Engineer: The target is the asymmetrical bis(5'-nucleosyl)-tetraphosphatase from Clostridium. Its site combines a partly hydrophobic strand surface, neighbouring loops and the start of a helix. The binder is a 91-residue minibinder.

Target sequence: MQYEKSCGAVVFINNNSEPQFLIIQQNINTYWGYPKGHIIDGENEEETALREVKEETGLIVQLLSGFKYRIEYKPRPDITKEVIFFLGETKDKDVVIDKTEVQSYQWVNFEDGIQKVTHDVSKELLKEAYKYIKSK

Starting binder: SMRMKADYEEEGDSVLFRLEIENIPKDDKVFLKGIEELRKIKEKYDVEVKKFKLEETKKGNLKFVMKVKTKDEEAKEKFYDVMEKMYEIMI

Predicted structure:
């Protein structure tokens, strides 16, 4: 039985009470989603998410307490994979992508983000993030 | 938006693989390449094909459905590898 865990974050910035979200496009495909990567020895989930966001986007974010979105799947019978997404606020829109992993980025409002992120999981995650931000 | 469902069921020495992908853009190089890899596996190995269909929808996108069964260990590993890679792109 093998187990793999990745952590990342939906990154947002507040702009006059309307959040904008960071979406990225990975080098190995054309799809839009969020920064994430594998946990490494000695890290907890939040440390992993912060490291991956910084490595892929150059951004330093503050994670909002109480938001954690968990995806679990079994790509084969003897492997379980888990992806944990946090919600991170940044004050700085200046992204510096890691071109070895990321080909493009965009800041989007909620409506544009829903249209642009490629996959249903990414759309549901954005909906939950938006709802959480608005509930504050 | 593109939607993928994948699963498999062990039946004795065999594994039944099921895959459904909806709303694939006609120019999607990544998923169409993955589908071609699956086609090559089913043609190269001893695979019972229950369904393997790529069709255009009225809205101009593509839909893919695969249902295959095999006891060939090498085929199983290749199906797992391709399906896992395609699924991870979705996340």
């Amino acid at each position: 039985m093998q187990y793999e865990k990745s952590c990342g974050a939906v990154v947002f910035i507040n702009n006059n009470s309307e959040p904008q979200f960071l979406i990225i496009q990975q080098n190995i495909n054309t799809y839009w989603g969020y920064p994430k990567g594998h946990i490494i020895d000695g890290e907890n989930e939040e440390e992993t998410a912060l490291r991956e966001v910084k490595e892929e986007t150059g951004l330093i974010v503050q994670l909002l307490s109480g938001f954690k979105y968990r995806i679990e799947y079994k790509p084969r019978p003897d492997i379980t994979k888990e992806v944990i997404f946090f919600l991170g606020e940044t004050k700085d829109k200046d992204v510096v992508i890691d071109k070895t992993e990321v080909q493009s980025y965009q800041w989007v409002n909620f409506e544009d983000g829903i249209q642009k992120v490629t996959h249903d999981v990414s759309k549901e995650l954005l909906k939950e993030a938006y709802k959480y931000i608005k509930s504050k | 938006s593109m939607r993928m469902k994948a699963d498999y069921e062990e039946e004795g020495d065999s594994v039944l693989f099921r895959l459904e992908i909806e709303n694939i853009p006609k120019d999607d190089k990544v998923f169409l390449k993955g589908i071609e890899e699956l086609r090559k596996i089913k043609e190269k190995y001893d695979v019972e094909v229950k369904k393997f269909k790529l069709e255009e929808t009225k809205k101009g996108n593509l839909k893919f459905v695969m249902k295959v069964k095999t006891k060939d260990e090498e085929a199983k590993e290749k199906f797992y590898d391709v399906m896992e890679k395609m699924y991870e792109i979705m996340i």

Analyst: The binder's second helix runs past target R76, K81 and Y73, while its first helix and N-terminus lie near target Y31 and D120, respectively. All structures and outcomes here are computed predictions, untested by experiment.

Engineer: Binder M2 rests on target Y31. Binder Y8 lies against target P75, R76 and P77, hydrogen bonding to the K74 and R76 backbone. Is M2Q+Y8D a gain or a loss for binding?

Analyst: Seemingly neither; the prediction is a wash, so the start remains the working design. Both new residues only graze the target, while binder Y87 gains contact with target P75. The contacts don't explain why so little changes.

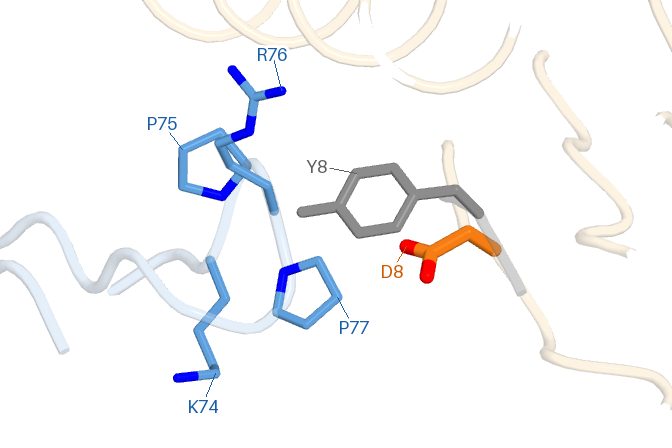
Y8D beside target K74 to P77, with the old side chain gray, the new one orange and target residues blue. Here and below, any dashes link polar atoms that lie close in one sampled model; the text goes by what most predictions agree on, which may be fewer bonds.

Engineer: Describe the change in predicted affinity from Y8H, replacing that same tyrosine along the target's K74 to P77 loop.

Analyst: Predicted affinity rises, and Y8H enters the working design. Histidine keeps the hydrogen bond to the target K74 backbone and still meets R76 and P77, so a smaller polar ring may fit this loop better. Binder M2 also gains a backbone hydrogen bond with target D120.

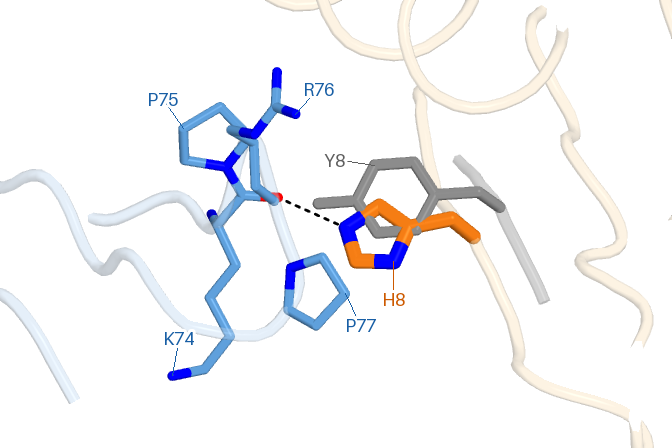
Y8H beside target K74, P75, R76 and P77.

Engineer: Binder M2 now has that backbone bond to target D120. Determine whether binding rises after M2Y.

Analyst: No, it is predicted to fall, so the working design keeps M2. Tyrosine preserves the bond and adds contact with target Y31, T118 and H119. The contacts offer no clear reason for the loss.

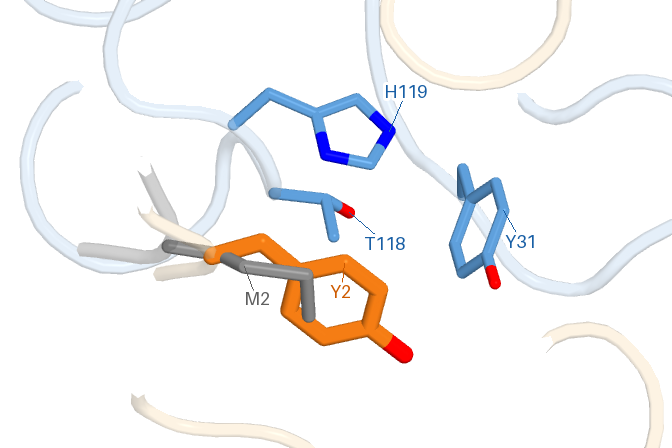
M2Y beside target Y31, T118 and H119.

Engineer: I'm thinking about F31L+D81P. Binder F31, in the first helix, touches target Y31 and H119, and binder D81, in the second, forms a salt bridge with target R76. Worth it?

Analyst: Probably not; binding is predicted to fall, and neither is kept. Leucine still meets target Y31, but binder positions 81 and 84 both lose their bridges to target R76, and binder M2 loses its backbone bond. Proline removes a charge and may distort the helix, though this design cannot separate the two substitutions.

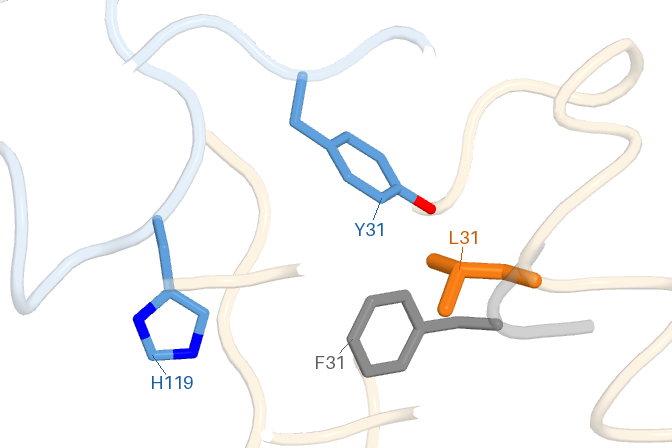
F31L beside target Y31 and H119.

Engineer: Binder I89, late in the second helix, touches target Y31 and hydrogen bonds through its backbone to target H119. Suppose someone swaps in I89L. Is that an upgrade?

Analyst: Yes, a predicted upgrade, and it joins the working design. Leucine keeps both contacts and also reaches target N29. It generally suits helices better than the beta-branched isoleucine, which may help seat this turn.

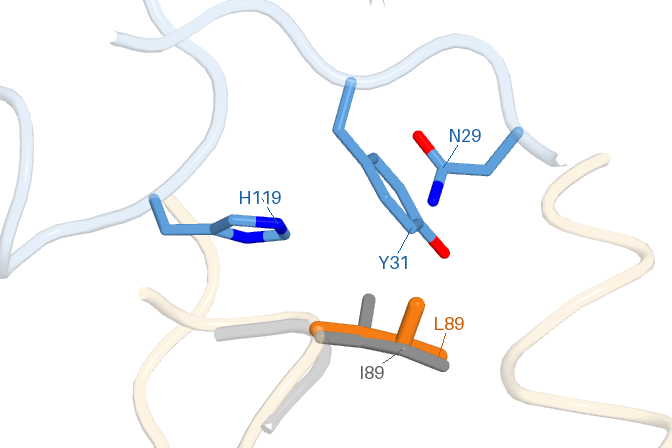
I89L beside target N29, Y31 and H119.

Engineer: Binder E88 lies against target Y73, hydrogen bonds to it and forms a salt bridge with target K81. Is E88G a gain or a loss?

Analyst: Seemingly a large loss in predicted binding, so E88 stays. Glycine hardly reaches target Y73, and binder I91 loses a backbone hydrogen bond to target K36. Removing the carboxylate and loosening the helix probably both contribute.

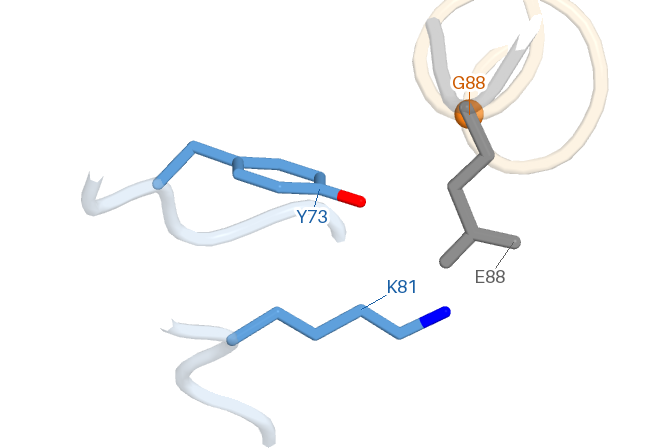
E88G beside target Y73 and K81.

Engineer: Binder F31 currently leans on target Y31. What happens to predicted affinity with F31L alone?

Analyst: It holds steady, and the working design is unchanged. Leucine only brushes target Y31, while binder M2 gains contact there and a backbone bond with target T118. The phenyl ring seems dispensable, which points toward D81P as the earlier problem, although that design lacks I89L.

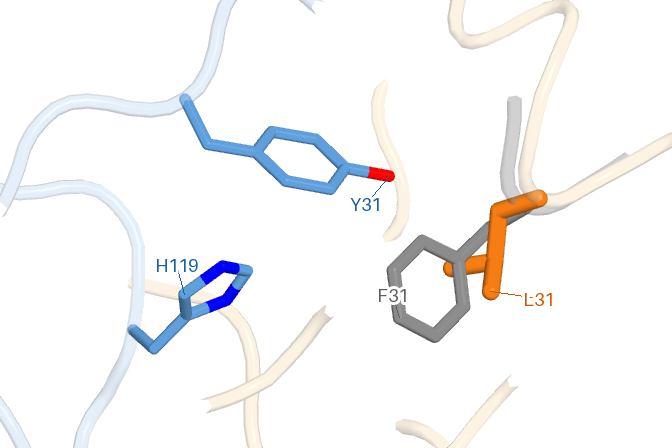
F31L beside target Y31 and H119.

Engineer: Binder M2 touches target H119 and bonds to the D120 backbone. Binder V30, in the first helix, sits against target N29 and Y31. Determine whether binding rises after M2A+V30F.

Analyst: No, predicted binding falls sharply, and both are dropped. Alanine just skims target T118, phenylalanine lies on target I28 and N29, and binder S1 and D28 lose contacts. Either a loosened N-terminus or excess bulk at binder position 30 could be responsible.

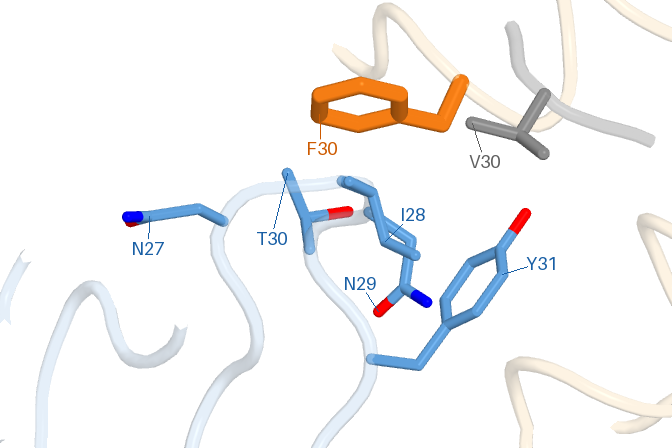
V30F beside the target stretch from N27 to Y31.

Engineer: Binder Y87, in the second helix, rests on target Y73. Is Y87M worth it?

Analyst: Not for binding; no change is expected, so Y87 stays. Methionine covers target Y73 and adds P75, while binder E88 loses its hydrogen bond to target Y73. Those changes may offset each other.

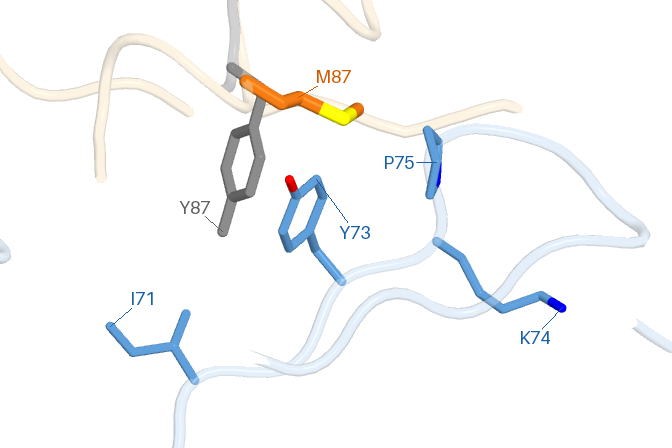
Y87M beside target I71, Y73, K74 and P75.

Engineer: Binder Y87 shares target Y73 with the binder's last residue, I91, which also touches target I71 and bonds through its backbone to K36. Would Y87A+I91M be an upgrade?

Analyst: No, a predicted downgrade, and neither is carried forward. Both residues still touch target Y73, and methionine reaches I71, but the K36 bond disappears and binder E88 loses its hold on target Y73. The helix end may sit less well, through either substitution or both.

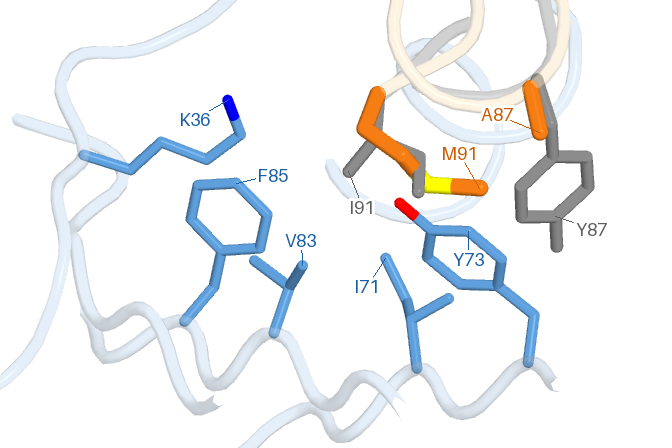
Y87A+I91M beside target K36, I71, Y73, V83 and F85.

Engineer: Binder D28, in the loop before the first helix, lies against target Y31 and hydrogen bonds to it. Is D28V a gain or a loss?

Analyst: A large loss, by the prediction, so D28 is retained. Valine leaves target Y31 and makes only glancing contact with T118. Binder R3 also loses a salt bridge to target D120, and binder I91 its bond to target K36. Valine's side chain cannot accept a hydrogen bond, and that bond may help position the wider interface.

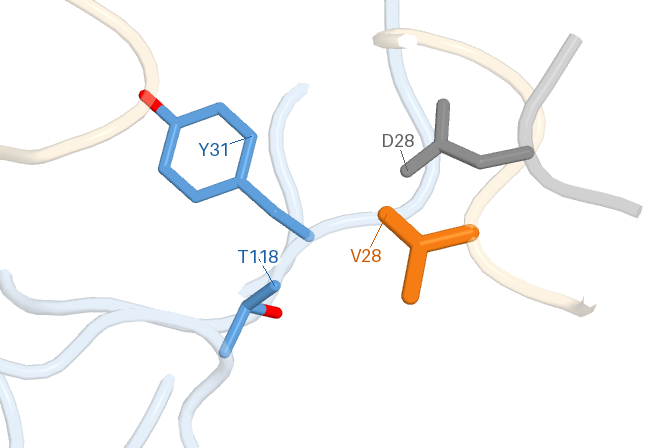
D28V beside target Y31 and T118.

Engineer: Binder M2 meets target H119 and the D120 backbone, while binder F31 meets target Y31. Describe the change in predicted affinity from M2Y+F31M.

Analyst: It rises greatly, and both enter the working design. Tyrosine lies across target T118 and H119 and keeps the backbone bond, while methionine scarcely touches target Y31. Since M2Y alone is a loss in an earlier design, a flexible residue at binder position 31 may make room for the new ring. That is uncertain, because F31M never appears alone and I89L is now present too.

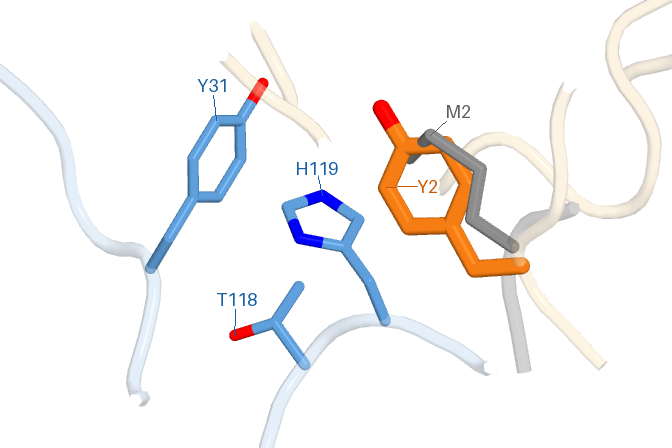
M2Y beside target Y31, T118 and H119.

Engineer: Binder M90 ends the second helix against target H119. Determine whether binding rises after M90I.

Analyst: No, modelled binding falls, so M90 stays. Isoleucine still touches target H119 and gains a backbone hydrogen bond to it, but binder L89 loses its own, and binder E88 no longer nestles against target Y73. Branching close to the backbone may shift this turn.

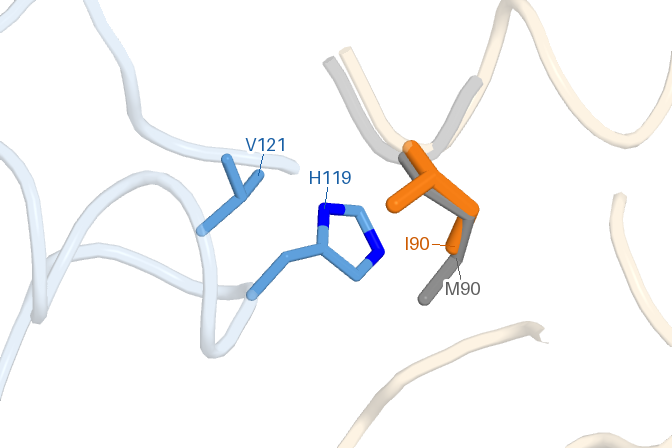
M90I beside target H119 and V121.

Engineer: I'm considering Y87F, where the binder's tyrosine still rests on target Y73. Worth it?

Analyst: Probably not; binding is predicted to fall steeply, and Y87 stays. Phenylalanine touches target Y73 too, so the contacts don't explain this. Only a hydroxyl is removed, yet methionine also lacks one and is tolerated in an earlier design.

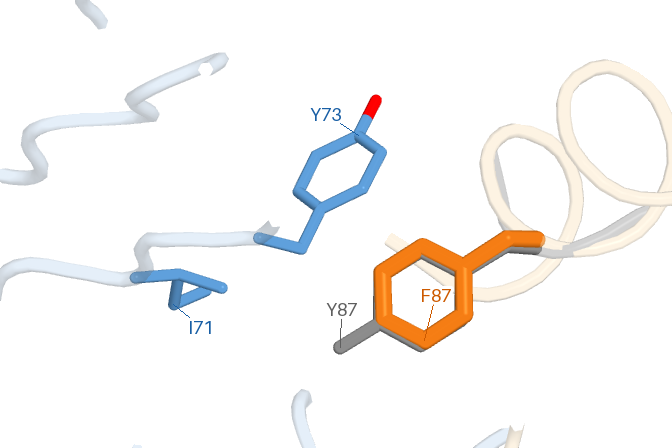
Y87F beside target I71 and Y73.

Engineer: Binder Y2 covers target T118 and H119 and bonds to the D120 backbone. Binder I91 sits on target I71, Y73 and V83 and bonds to K36. Suppose someone swaps in Y2Q+I91F. An upgrade?

Analyst: No, a predicted downgrade, so the working design stands. Glutamine gives up target T118 but keeps the other contacts, and phenylalanine retains all of isoleucine's partners. The lost ring at one terminus or the added bulk at the other might account for it.

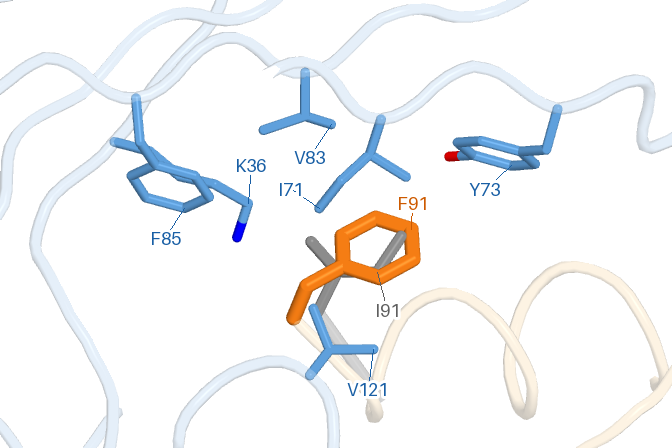
I91F beside target K36, I71, Y73, V83, F85 and V121.

Engineer: Binder L89 touches target Y31 and bonds through its backbone to H119, and binder I91 has the contacts just described. Is L89T+I91Y a gain or a loss?

Analyst: Seemingly a heavy loss in computed binding, and neither is kept. Threonine still meets target Y31 but loses the H119 bond. Tyrosine trades target V83 for V121, and binder E88 comes away from target Y73. Threonine's poor helix preference and tyrosine's size are both plausible causes.

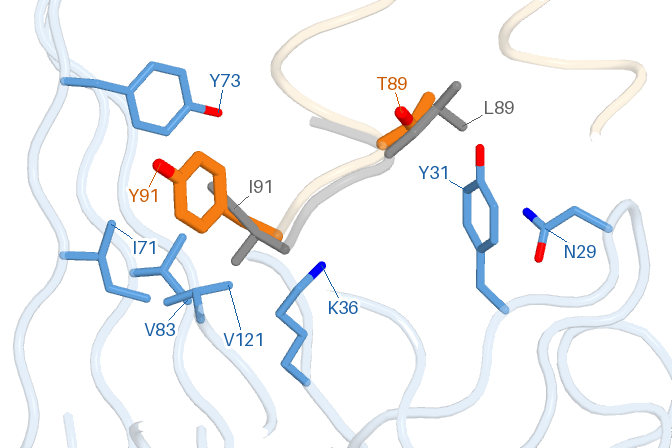
L89T+I91Y beside target N29, Y31, K36, I71, Y73, V83 and V121.

Engineer: With binder M90 against target H119, how does predicted affinity change after M90L?

Analyst: It falls a long way, so M90 stays. Leucine touches target Y31 as well as H119, but binder L89 loses its backbone bond and binder I91 lifts off target I71 and V83. As with isoleucine, a branched side chain seems to unsettle its neighbours.

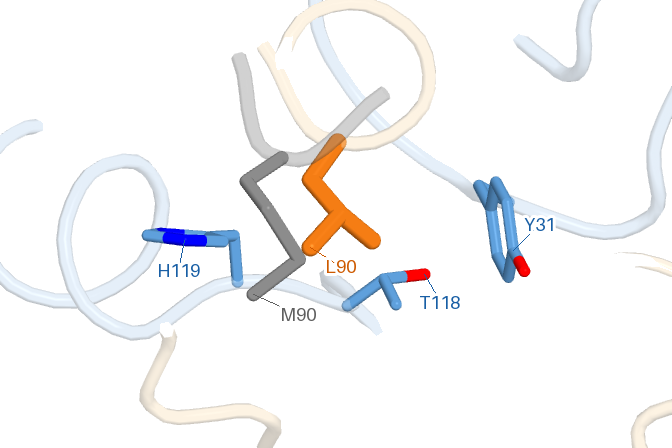
M90L beside target Y31, T118 and H119.

Engineer: Which design ranks best overall?

Analyst: The one carrying M2Y+Y8H+F31M+I89L. Its predicted binding is far better than the start's, and its interface is modelled with confidence.

Final binder: SYRMKADHEEEGDSVLFRLEIENIPKDDKVMLKGIEELRKIKEKYDVEVKKFKLEETKKGNLKFVMKVKTKDEEAKEKFYDVMEKMYELMI

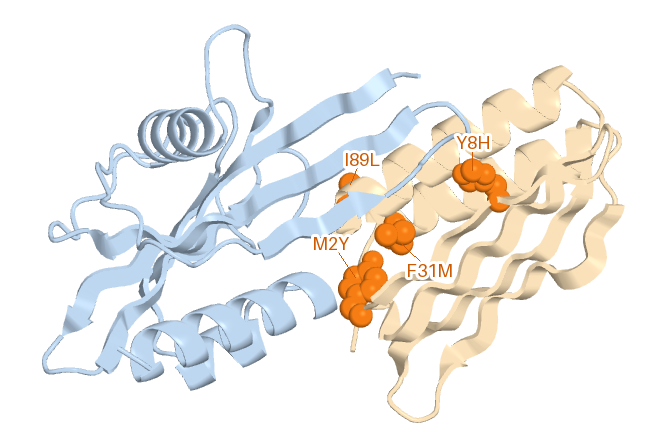
The whole final complex, with the target pale blue, the binder pale orange and side chains that differ from the start as orange spheres.

Engineer: What does this target want from a binder?

Analyst: The predictions favor an acidic helix facing the target's basic residues, with binder E77 and D81 at target R76, and binder E84 and E88 at target K81. That helix ends best in binder L89, an unbranched M90 against target H119, and a terminal I91 on target I71, Y73 and V83. Tyrosine is the safest choice at binder position 87.

Elsewhere on the binder, they favor histidine at position 8 for the target's K74 to P77 loop, D28 as a hydrogen bond partner for target Y31, and Y2 over target T118 and H119 when accompanied by binder M31.

They argue against removing the binder's carboxylates at 28 or 88, branching at 90 and phenylalanine at 87. Proline at 81, threonine at 89, phenylalanine at 30 and replacements for I91 also look unfavorable, though that evidence comes only from paired substitutions.